Scientist: How does the starting antibody Fv sit on its target, a eukaryotic Costars domain-containing protein?

Target: MGWRPRGVKRHRSFTPLSLAPAPTTGTPASAMNVEKEVDQLVTEIRRIGAQQGDKFGVSFGTLFDDERCQDIFEAIMGTLRAAKRQKKIEYPGQLLLKGTHDTVFIELLV

Starting design: VH: QVQLVQSGAEVKKPGASVKVSCKASGYTSTDYLTNWMRQAPGQGLEWMGWILSHNGDTTYADKFQGRVTFTLDTSISTAYMELSRLRSDDTAVYYCARLEFGDHSGGEIKEIWGQGTLVTVSS VL: DVVMTQSPLSLPVTLGQPASISCRSSQSLQSSSGVNFLHWYLQKPGQSPQLLIYLNSKRFSGVPDRFSGSGSGTDFTLKISRVEAEDVGVYYCMQDYKSPPTFGQGTKLEIK

Predicted structure:
């Protein structure tokens, strides 16, 4: 459901319908959706990333704020965790939070 | 203001299981992470793992893998930690701590801890 | 796992005097963008831990400015410019640069 992009036009009342806590019981074929989301994440990091020394990647803040990424990823942190578990990206920390970790570099490994 | 209230102290025998609840009261975000830590008597803090509210995704510390399960009941804003095959060295105060994905103004972390639950494992 | 080593483990301080607590990590906690994934907690007697300083230098909401963090990489320091009675408790450093997050062994601050 992409009716409520992250970070931009958000009203503080995220409850009703725009941002259900629902994951997802019976979540939409979740394994397949996760794999497609991880593949898309890699594509978007290649689009908006830059070389930084010997590494290629993007800052978390840049990824989070990108308009296309906001339209694509419903829960980008879940996608980032999945991509990290699959060793397609690397970043320090357990969870990256907008406003706190904006400068943290997300390295593309593939 | 959000508060985390944990279930009461428990006394268990070796080999048993314990399930600790952590209920959020007051207004809560739908996007948060619940950490679980423990603290043995007179000792420091040990991270056990976390669970994401969004999809129930979990990460368990290797030490607890296979013995611990985190679950959520979002309809009552409650997280659970179940630890099985208890041993005497599992005696500790168990804490939940919530990290909320809140308002981005100012970039401030919102971290709230429960009051702790003493679990005593003895013969 | 990243080992976090605090010193001193016991810190008696006279009210109104400064205090300093050291934390050393077994590997760098600094990201390529310069962010240090080192945090400080206070556990007051009979209470749960509370966050004081995150990312080395940022004060958590409501934390007085007499608390400050400094250092980088593997060496970090928490300073209290003037110790008050309410500052008594055990101070922990914590890293979440690498999984699993790990804590230092704690520094017990007492008024002498």
């Amino acid at each position: 459901m992409g009716w409520r992009p992250r970070g931009v036009k958000r009203h503080r009342s995220f409850t009703p319908l725009s941002l259900a806590p629902a994951p997802t019981t019976g979540t939409p074929a979740s394994a397949m959706n996760v794999e497609k989301e991880v593949d898309q994440l890699v594509t978007e990091i290649r689009r908006i990333g830059a070389q930084q020394g010997d590494k290629f990647g993007v800052s978390f803040g840049t990824l989070f704020d990108d308009e296309r990424c906001q339209d694509i990823f419903e829960a980008i942190m879940g996608t980032l965790r999945a991509a990290k578990r699959q060793k397609k990206i690397e970043y320090p920390g357990q969870l990256l939070l907008k406003g706190t970790h904006d400068t943290v570099f997300i390295e593309l490994l593939v | 203001q959000v508060q985390l209230v944990q279930s009461g102290a428990e006394v268990k025998k070796p080999g048993a299981s314990v399930k600790v609840s952590c209920k959020a009261s007051g207004y809560t975000s739908t996007d948060y992470l619940t950490n679980w830590m423990r603290q043995a008597p007179g000792q420091g803090l040990e991270w056990m793992g976390w669970i994401l509210s969004h999809n129930g995704d979990t990460t368990y510390a290797d030490k607890f893998q296979g013995r611990v399960t985190f679950t959520l009941d979002t309809s009552i804003s409650t997280a659970y930690m179940e630890l099985s095959r208890l041993r005497s060295d599992d005696t500790a105060v168990y804490y939940c701590a919530r990290l909320e994905f809140g308002d981005h103004s100012g970039g401030e972390i919102k971290e709230i801890w429960g009051q702790g639950t003493l679990v005593t494992v003895s013969s | 796992d990243v080992v976090m080593t605090q010193s001193p483990l016991s810190l008696p301080v006279t009210l109104g005097q400064p205090a300093s607590i050291s934390c050393r990590s077994s590997q760098s906690l600094q990201s390529s963008s310069g962010v240090n994934f080192l945090h400080w907690y206070l556990q007051k007697p009979g209470q749960s831990p509370q966050l004081l300083i995150y990312l080395n230098s940022k004060r958590f909401s409501g934390v007085p400015d007499r608390f400050s963090g400094s250092g980088s990489g593997t060496d970090f320091t928490l300073k209290i410019s003037r110790v008050e009675a309410e500052d008594v408790g055990v101070y922990y450093c914590m890293q979440d640069y690498k999984s699993p997050p790990t804590f230092g062994q704690g520094t017990k601050l007492e008024i002498k």

Colleague: The structures and binding outcomes here are predictions, with no experimental measurements behind them. Numbering runs sequentially along each chain. Heavy-chain W50 and L52 lie against target R81, and heavy-chain D57 forms salt bridges with target R81 and R85, both helical. Heavy-chain L33, L99 and F101 gather around target L95. The light chain covers target loop residues between P92 and V104.

Scientist: What does light-chain Y54N do?

Colleague: Predicted binding is about the same, so the starting design remains the incumbent, the best so far. The framework tyrosine rests against target T100, which the shorter asparagine only grazes. The pose shifts, and light-chain D96 loses its backbone hydrogen bond to target G93, apparently at little cost.

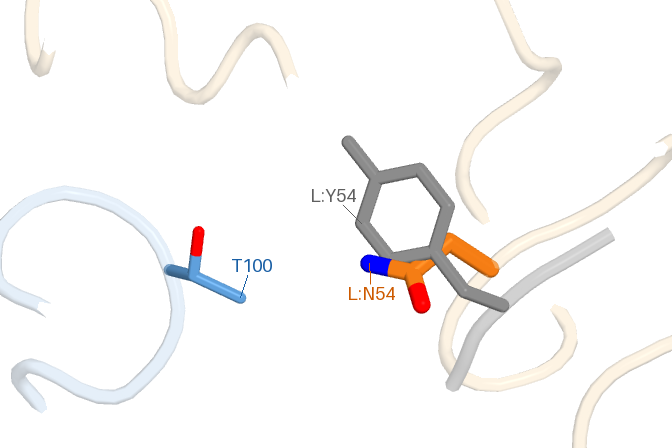
Light-chain Y54N beside target T100, with the old side chain gray, the new one orange and target residues blue. Each close-up shows one of several predicted models, with close polar atoms joined by dashes; a bond that most other predictions lack is treated as absent in the text.

Scientist: And heavy-chain G107N?

Colleague: It is predicted to weaken binding. This CDR-H3 glycine hydrogen-bonds through its backbone to target T100, while the variant has no reliable placement. A side chain may crowd the loop or disfavor its backbone shape.

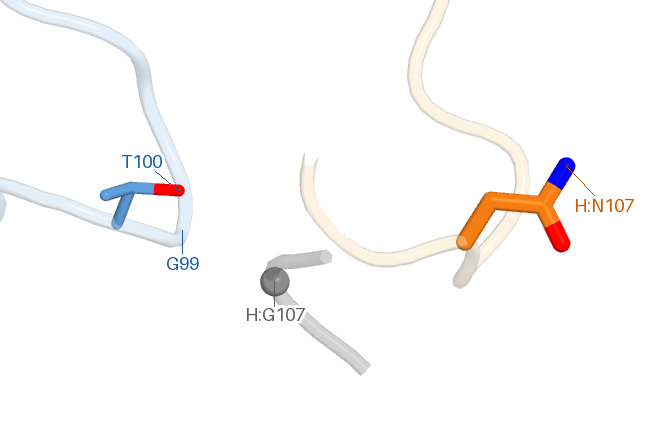
Heavy-chain G107N overlaid on the earlier pose, with target G99 and T100.

Scientist: What about light-chain D96S?

Colleague: That variant is a poorer predicted binder, with an uncertain pose. The aspartate bonds to target G93 backbone to backbone, which serine could also do, so this contact doesn't explain the result.

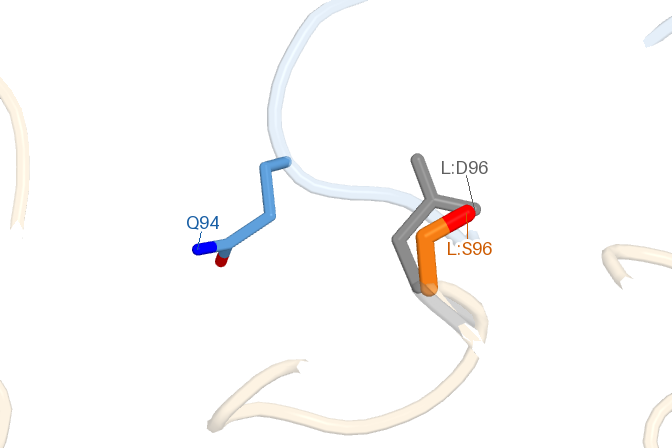
Light-chain D96S overlaid on the earlier pose, near target Q94.

Scientist: Suppose heavy-chain D57N+D103N comes with light-chain S33G?

Colleague: Predicted binding is weaker, and no clear pose emerges. Heavy-chain D57 gives up the charge that pairs with target R81 and R85. Light-chain S33 loses the side chain that touches target T103 and hydrogen-bonds to its backbone. Heavy-chain D103 has no steady contact to lose. The blame can't be assigned to any one mutation.

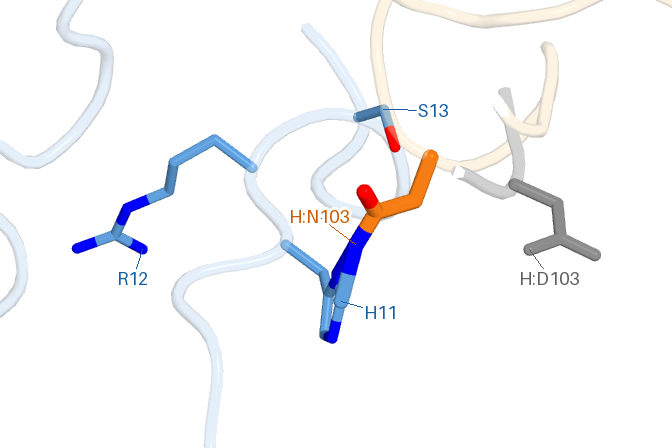
Heavy-chain D103N with target H11, R12 and S13.

Scientist: How does heavy-chain Y27Q fare?

Colleague: It is predicted to weaken binding. This CDR-H1 tyrosine has no stable target contact and the variant's placement is unclear, so contacts offer no explanation. The ring might support its own loop.

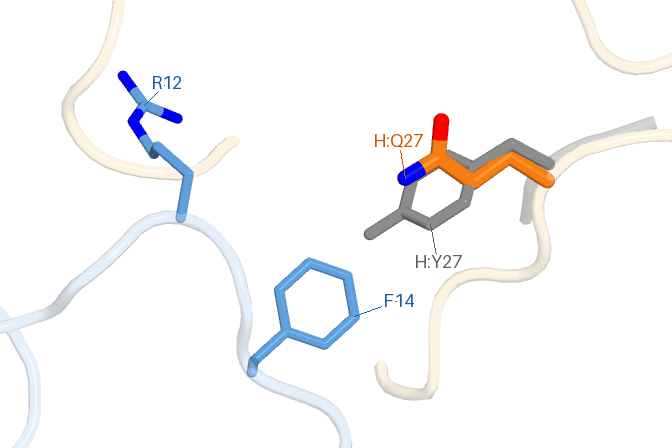
Heavy-chain Y27Q overlaid on the earlier pose, with target R12 and F14.

Scientist: And heavy-chain H104W, in CDR-H3?

Colleague: It makes a poorer predicted binder. The histidine has no consistent partner on the target, and the tryptophan variant finds no dependable pose. Perhaps the larger ring is hard to accommodate.

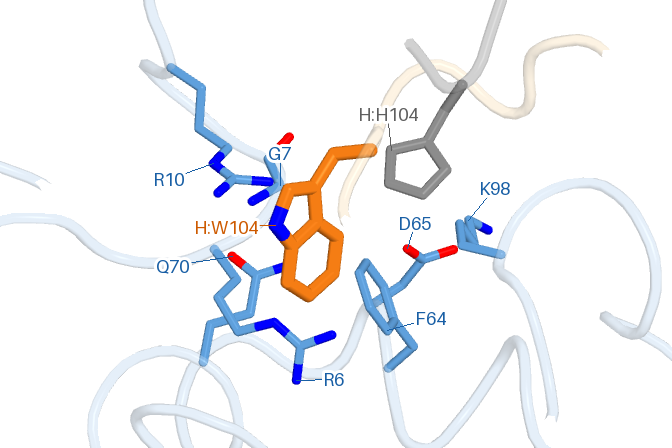
Heavy-chain H104W overlaid on the earlier pose, with target residues including R10, F64, Q70 and K98.

Scientist: What happens with heavy-chain G106P?

Colleague: Predicted binding is stronger, and this variant becomes the incumbent. The glycine has no steady contact, while proline brushes target K98 in a shifted pose. So light a touch explains little. Proline restricts the backbone and may hold CDR-H3 in a useful shape.

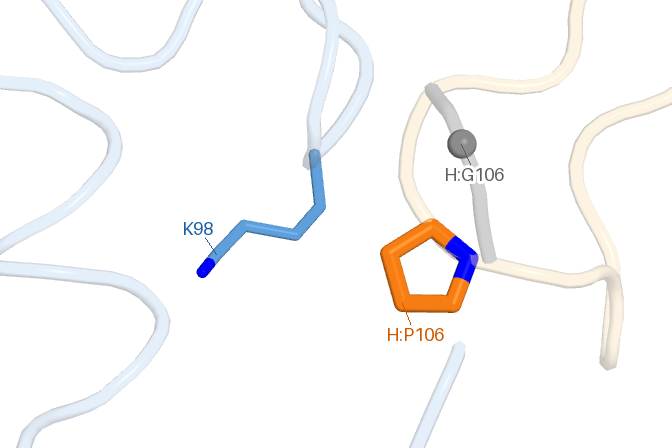
Heavy-chain G106P near target K98, with the old binder overlaid on the new pose.

Scientist: What about heavy-chain W50Y?

Colleague: Predicted binding is much weaker, so tryptophan stays. Its ring lies against target R81, whereas the tyrosine variant can't be placed reliably. The broad indole probably offers arginine a packing and cation–π surface that the smaller ring can't match.

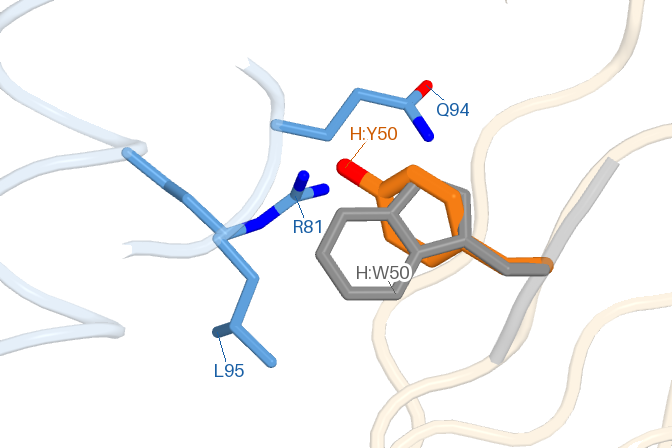
Heavy-chain W50Y overlaid on the earlier pose, with target R81, Q94 and L95.

Scientist: And heavy-chain F101W?

Colleague: Predicted binding is essentially unchanged, and the incumbent keeps phenylalanine. Both rings contact target L95 and L97, but tryptophan loses target F14, and heavy-chain H54 comes away from target A75. The leucine patch seems to accept either aromatic.

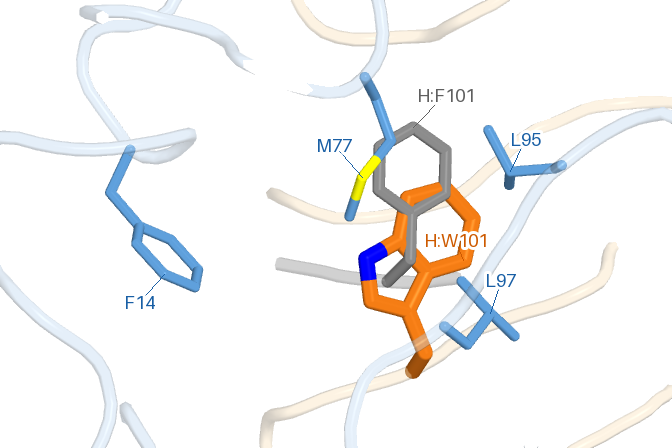
Heavy-chain F101W with target F14, M77, L95 and L97.

Scientist: What does heavy-chain D103R do?

Colleague: It is predicted to strengthen binding and is carried forward. The aspartate only skims target S13. With the pose shifted, arginine lies against target F64 and Q70, both helical. Its length and flat guanidinium group may let it cover a surface that aspartate can't reach.

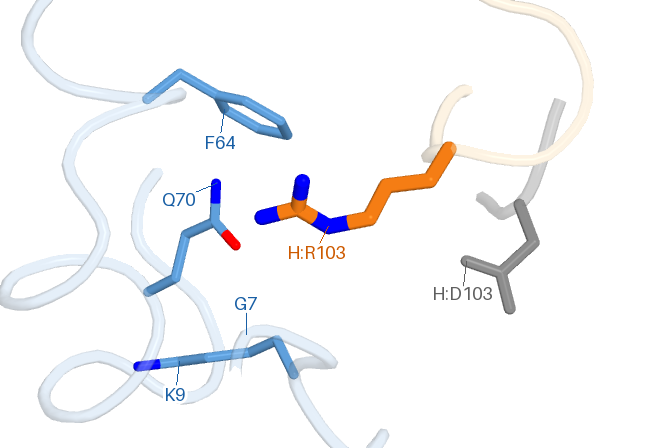
Heavy-chain D103R with target G7, K9, F64 and Q70, the old binder overlaid on the new pose.

Scientist: How about light-chain S33W?

Colleague: It is a far poorer predicted binder, without a trustworthy pose. Serine fits against target T103 and hydrogen-bonds to its backbone. Tryptophan removes the hydroxyl and probably needs more room than this spot allows.

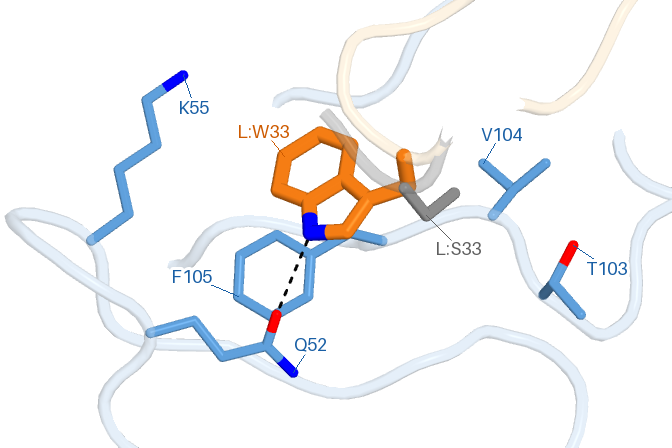
Light-chain S33W with target Q52, K55, T103, V104 and F105.

Scientist: And heavy-chain S105V?

Colleague: This is a better predicted binder and the new incumbent. The pose shifts, but neither residue steadily touches the target, so contacts don't account for the gain. Branched valine might limit the flexibility of CDR-H3.

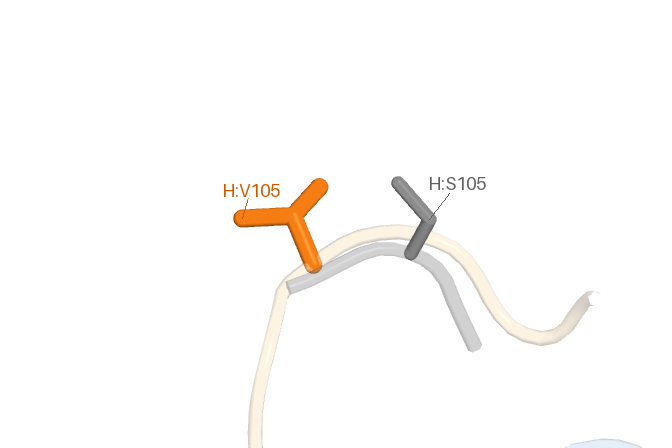
Heavy-chain S105V, with no target residue close enough to draw.

Scientist: What comes of heavy-chain H104D?

Colleague: It is predicted to weaken binding greatly, and the incumbent stands. Neither histidine nor aspartate holds a steady target contact. The pose moves and heavy-chain R103 gains a contact with target W3, which leaves the loss unexplained.

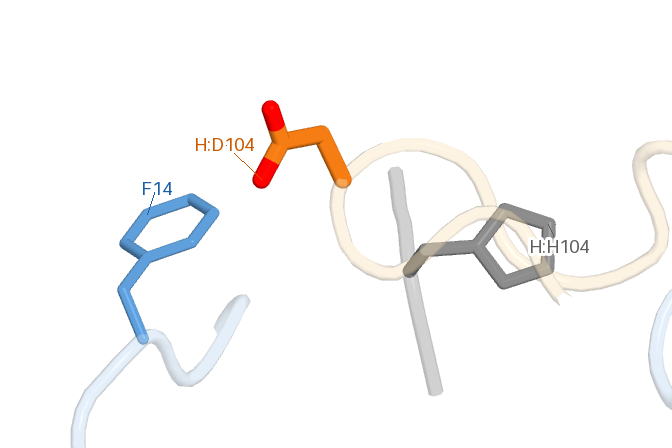
Heavy-chain H104D near target F14, with the old binder overlaid on the new pose.

Scientist: And light-chain L55Q?

Colleague: Predicted binding is far weaker. In the incumbent, this CDR-L2 leucine nestles against target T100 and H101, while the variant's pose is unresolved. Polar glutamine is probably a poor substitute for that nonpolar packing.

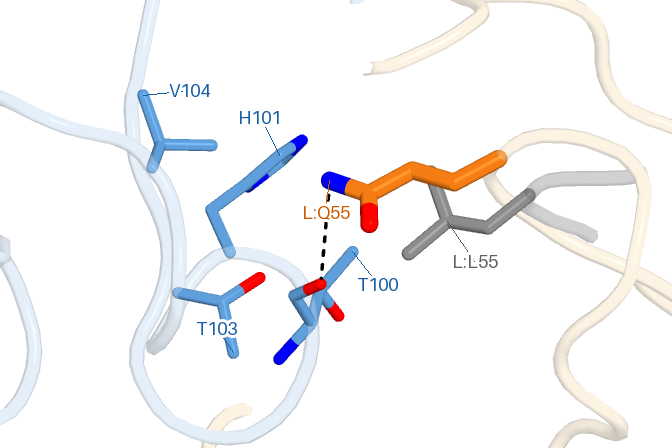
Light-chain L55Q with target T100, H101, T103 and V104.

Scientist: How does heavy-chain R103Y compare?

Colleague: It is a poorer predicted binder, so arginine stays. Arginine contacts target F64 and Q70 and, in this incumbent, hydrogen-bonds to the F64 backbone. Tyrosine merely grazes target S13 and F14 in a shifted pose, and light-chain L55 loses target T100. Size alone seems insufficient here.

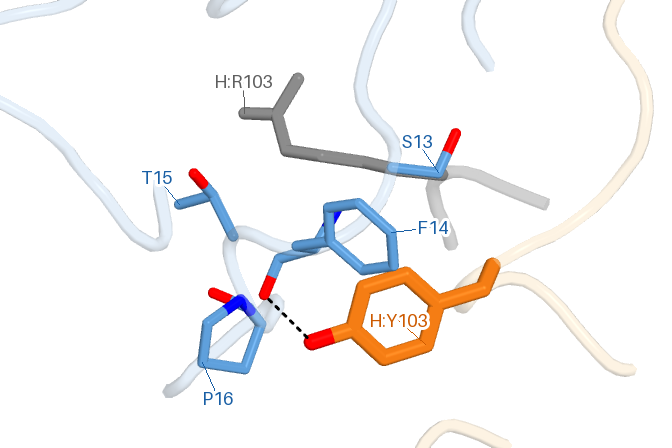
Heavy-chain R103Y with target S13, F14, T15 and P16, the old binder overlaid on the new pose.

Scientist: What about heavy-chain H104D with light-chain S31D+V35L?

Colleague: Together they are predicted to strengthen binding, and all three are kept. Heavy-chain D104 brushes target W3, where histidine has no steady contact. Light-chain D31 settles against target P92, which serine only skims. Light-chain L35 trades valine's packing against target V104 for faint contact with target T100, H101, T103 and V104. The pose shifts, and light-chain S33 gains a hydrogen bond to target T103.

Since heavy-chain H104D alone greatly weakens predicted binding, the light-chain pair appears to offset or alter its effect. Neither member of that pair can be credited separately.

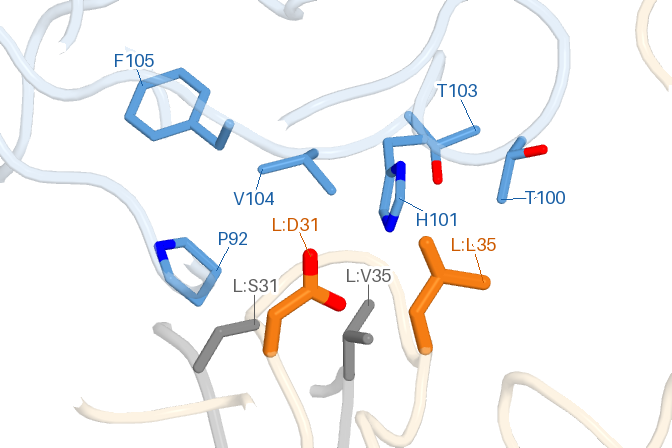
Light-chain S31D+V35L with target residues including P92, T100, H101, T103 and V104.

Scientist: Which design is best overall?

Colleague: The one carrying heavy-chain D103R+H104D+S105V+G106P and light-chain S31D+V35L. It is a far better predicted binder than the start, and its interface is modelled with confidence.

Final design: VH: QVQLVQSGAEVKKPGASVKVSCKASGYTSTDYLTNWMRQAPGQGLEWMGWILSHNGDTTYADKFQGRVTFTLDTSISTAYMELSRLRSDDTAVYYCARLEFGRDVPGEIKEIWGQGTLVTVSS VL: DVVMTQSPLSLPVTLGQPASISCRSSQSLQDSSGLNFLHWYLQKPGQSPQLLIYLNSKRFSGVPDRFSGSGSGTDFTLKISRVEAEDVGVYYCMQDYKSPPTFGQGTKLEIK

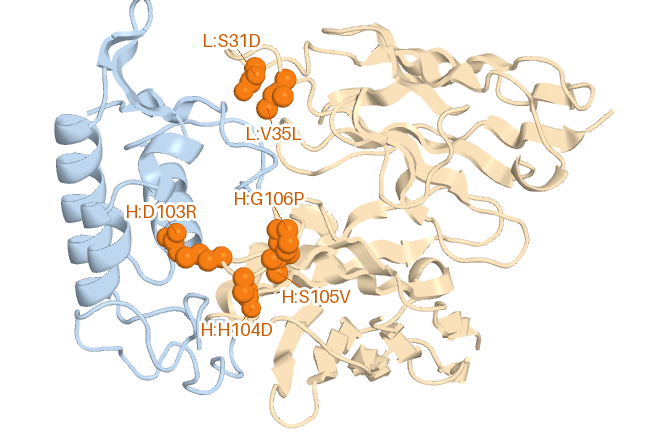
The final complex, with the target pale blue, the binder pale orange and side chains that differ from the start as orange spheres.

Scientist: So what does this target want from a binder?

Colleague: At target R81 and R85, the predictions favor a broad ring at heavy-chain W50, accompanied by acidic D57 and hydrogen bonds from T58 and T59 on the same chain. Target L95 and L97 take a hydrophobic cover of heavy-chain L33, L99, F101 and I109, with tryptophan tolerated at 101. In CDR-H3, the predictions prefer arginine at 103 against target F64 and Q70, despite the like charge of target R10 nearby, along with valine at 105, proline at 106 and glycine at 107.

On the light chain, they favor small, hydrogen-bonding S33 at target T103 and nonpolar L55 at target T100. Light-chain D31, F37 and Y97 surround target P92.

They argue against tryptophan at light-chain 33 or heavy-chain 104, a smaller ring at heavy-chain 50, glutamine at light-chain 55, and heavy-chain H104D on its own. They also favor keeping heavy-chain Y27 and light-chain D96, whose side chains seem to matter in ways the target contacts don't reveal.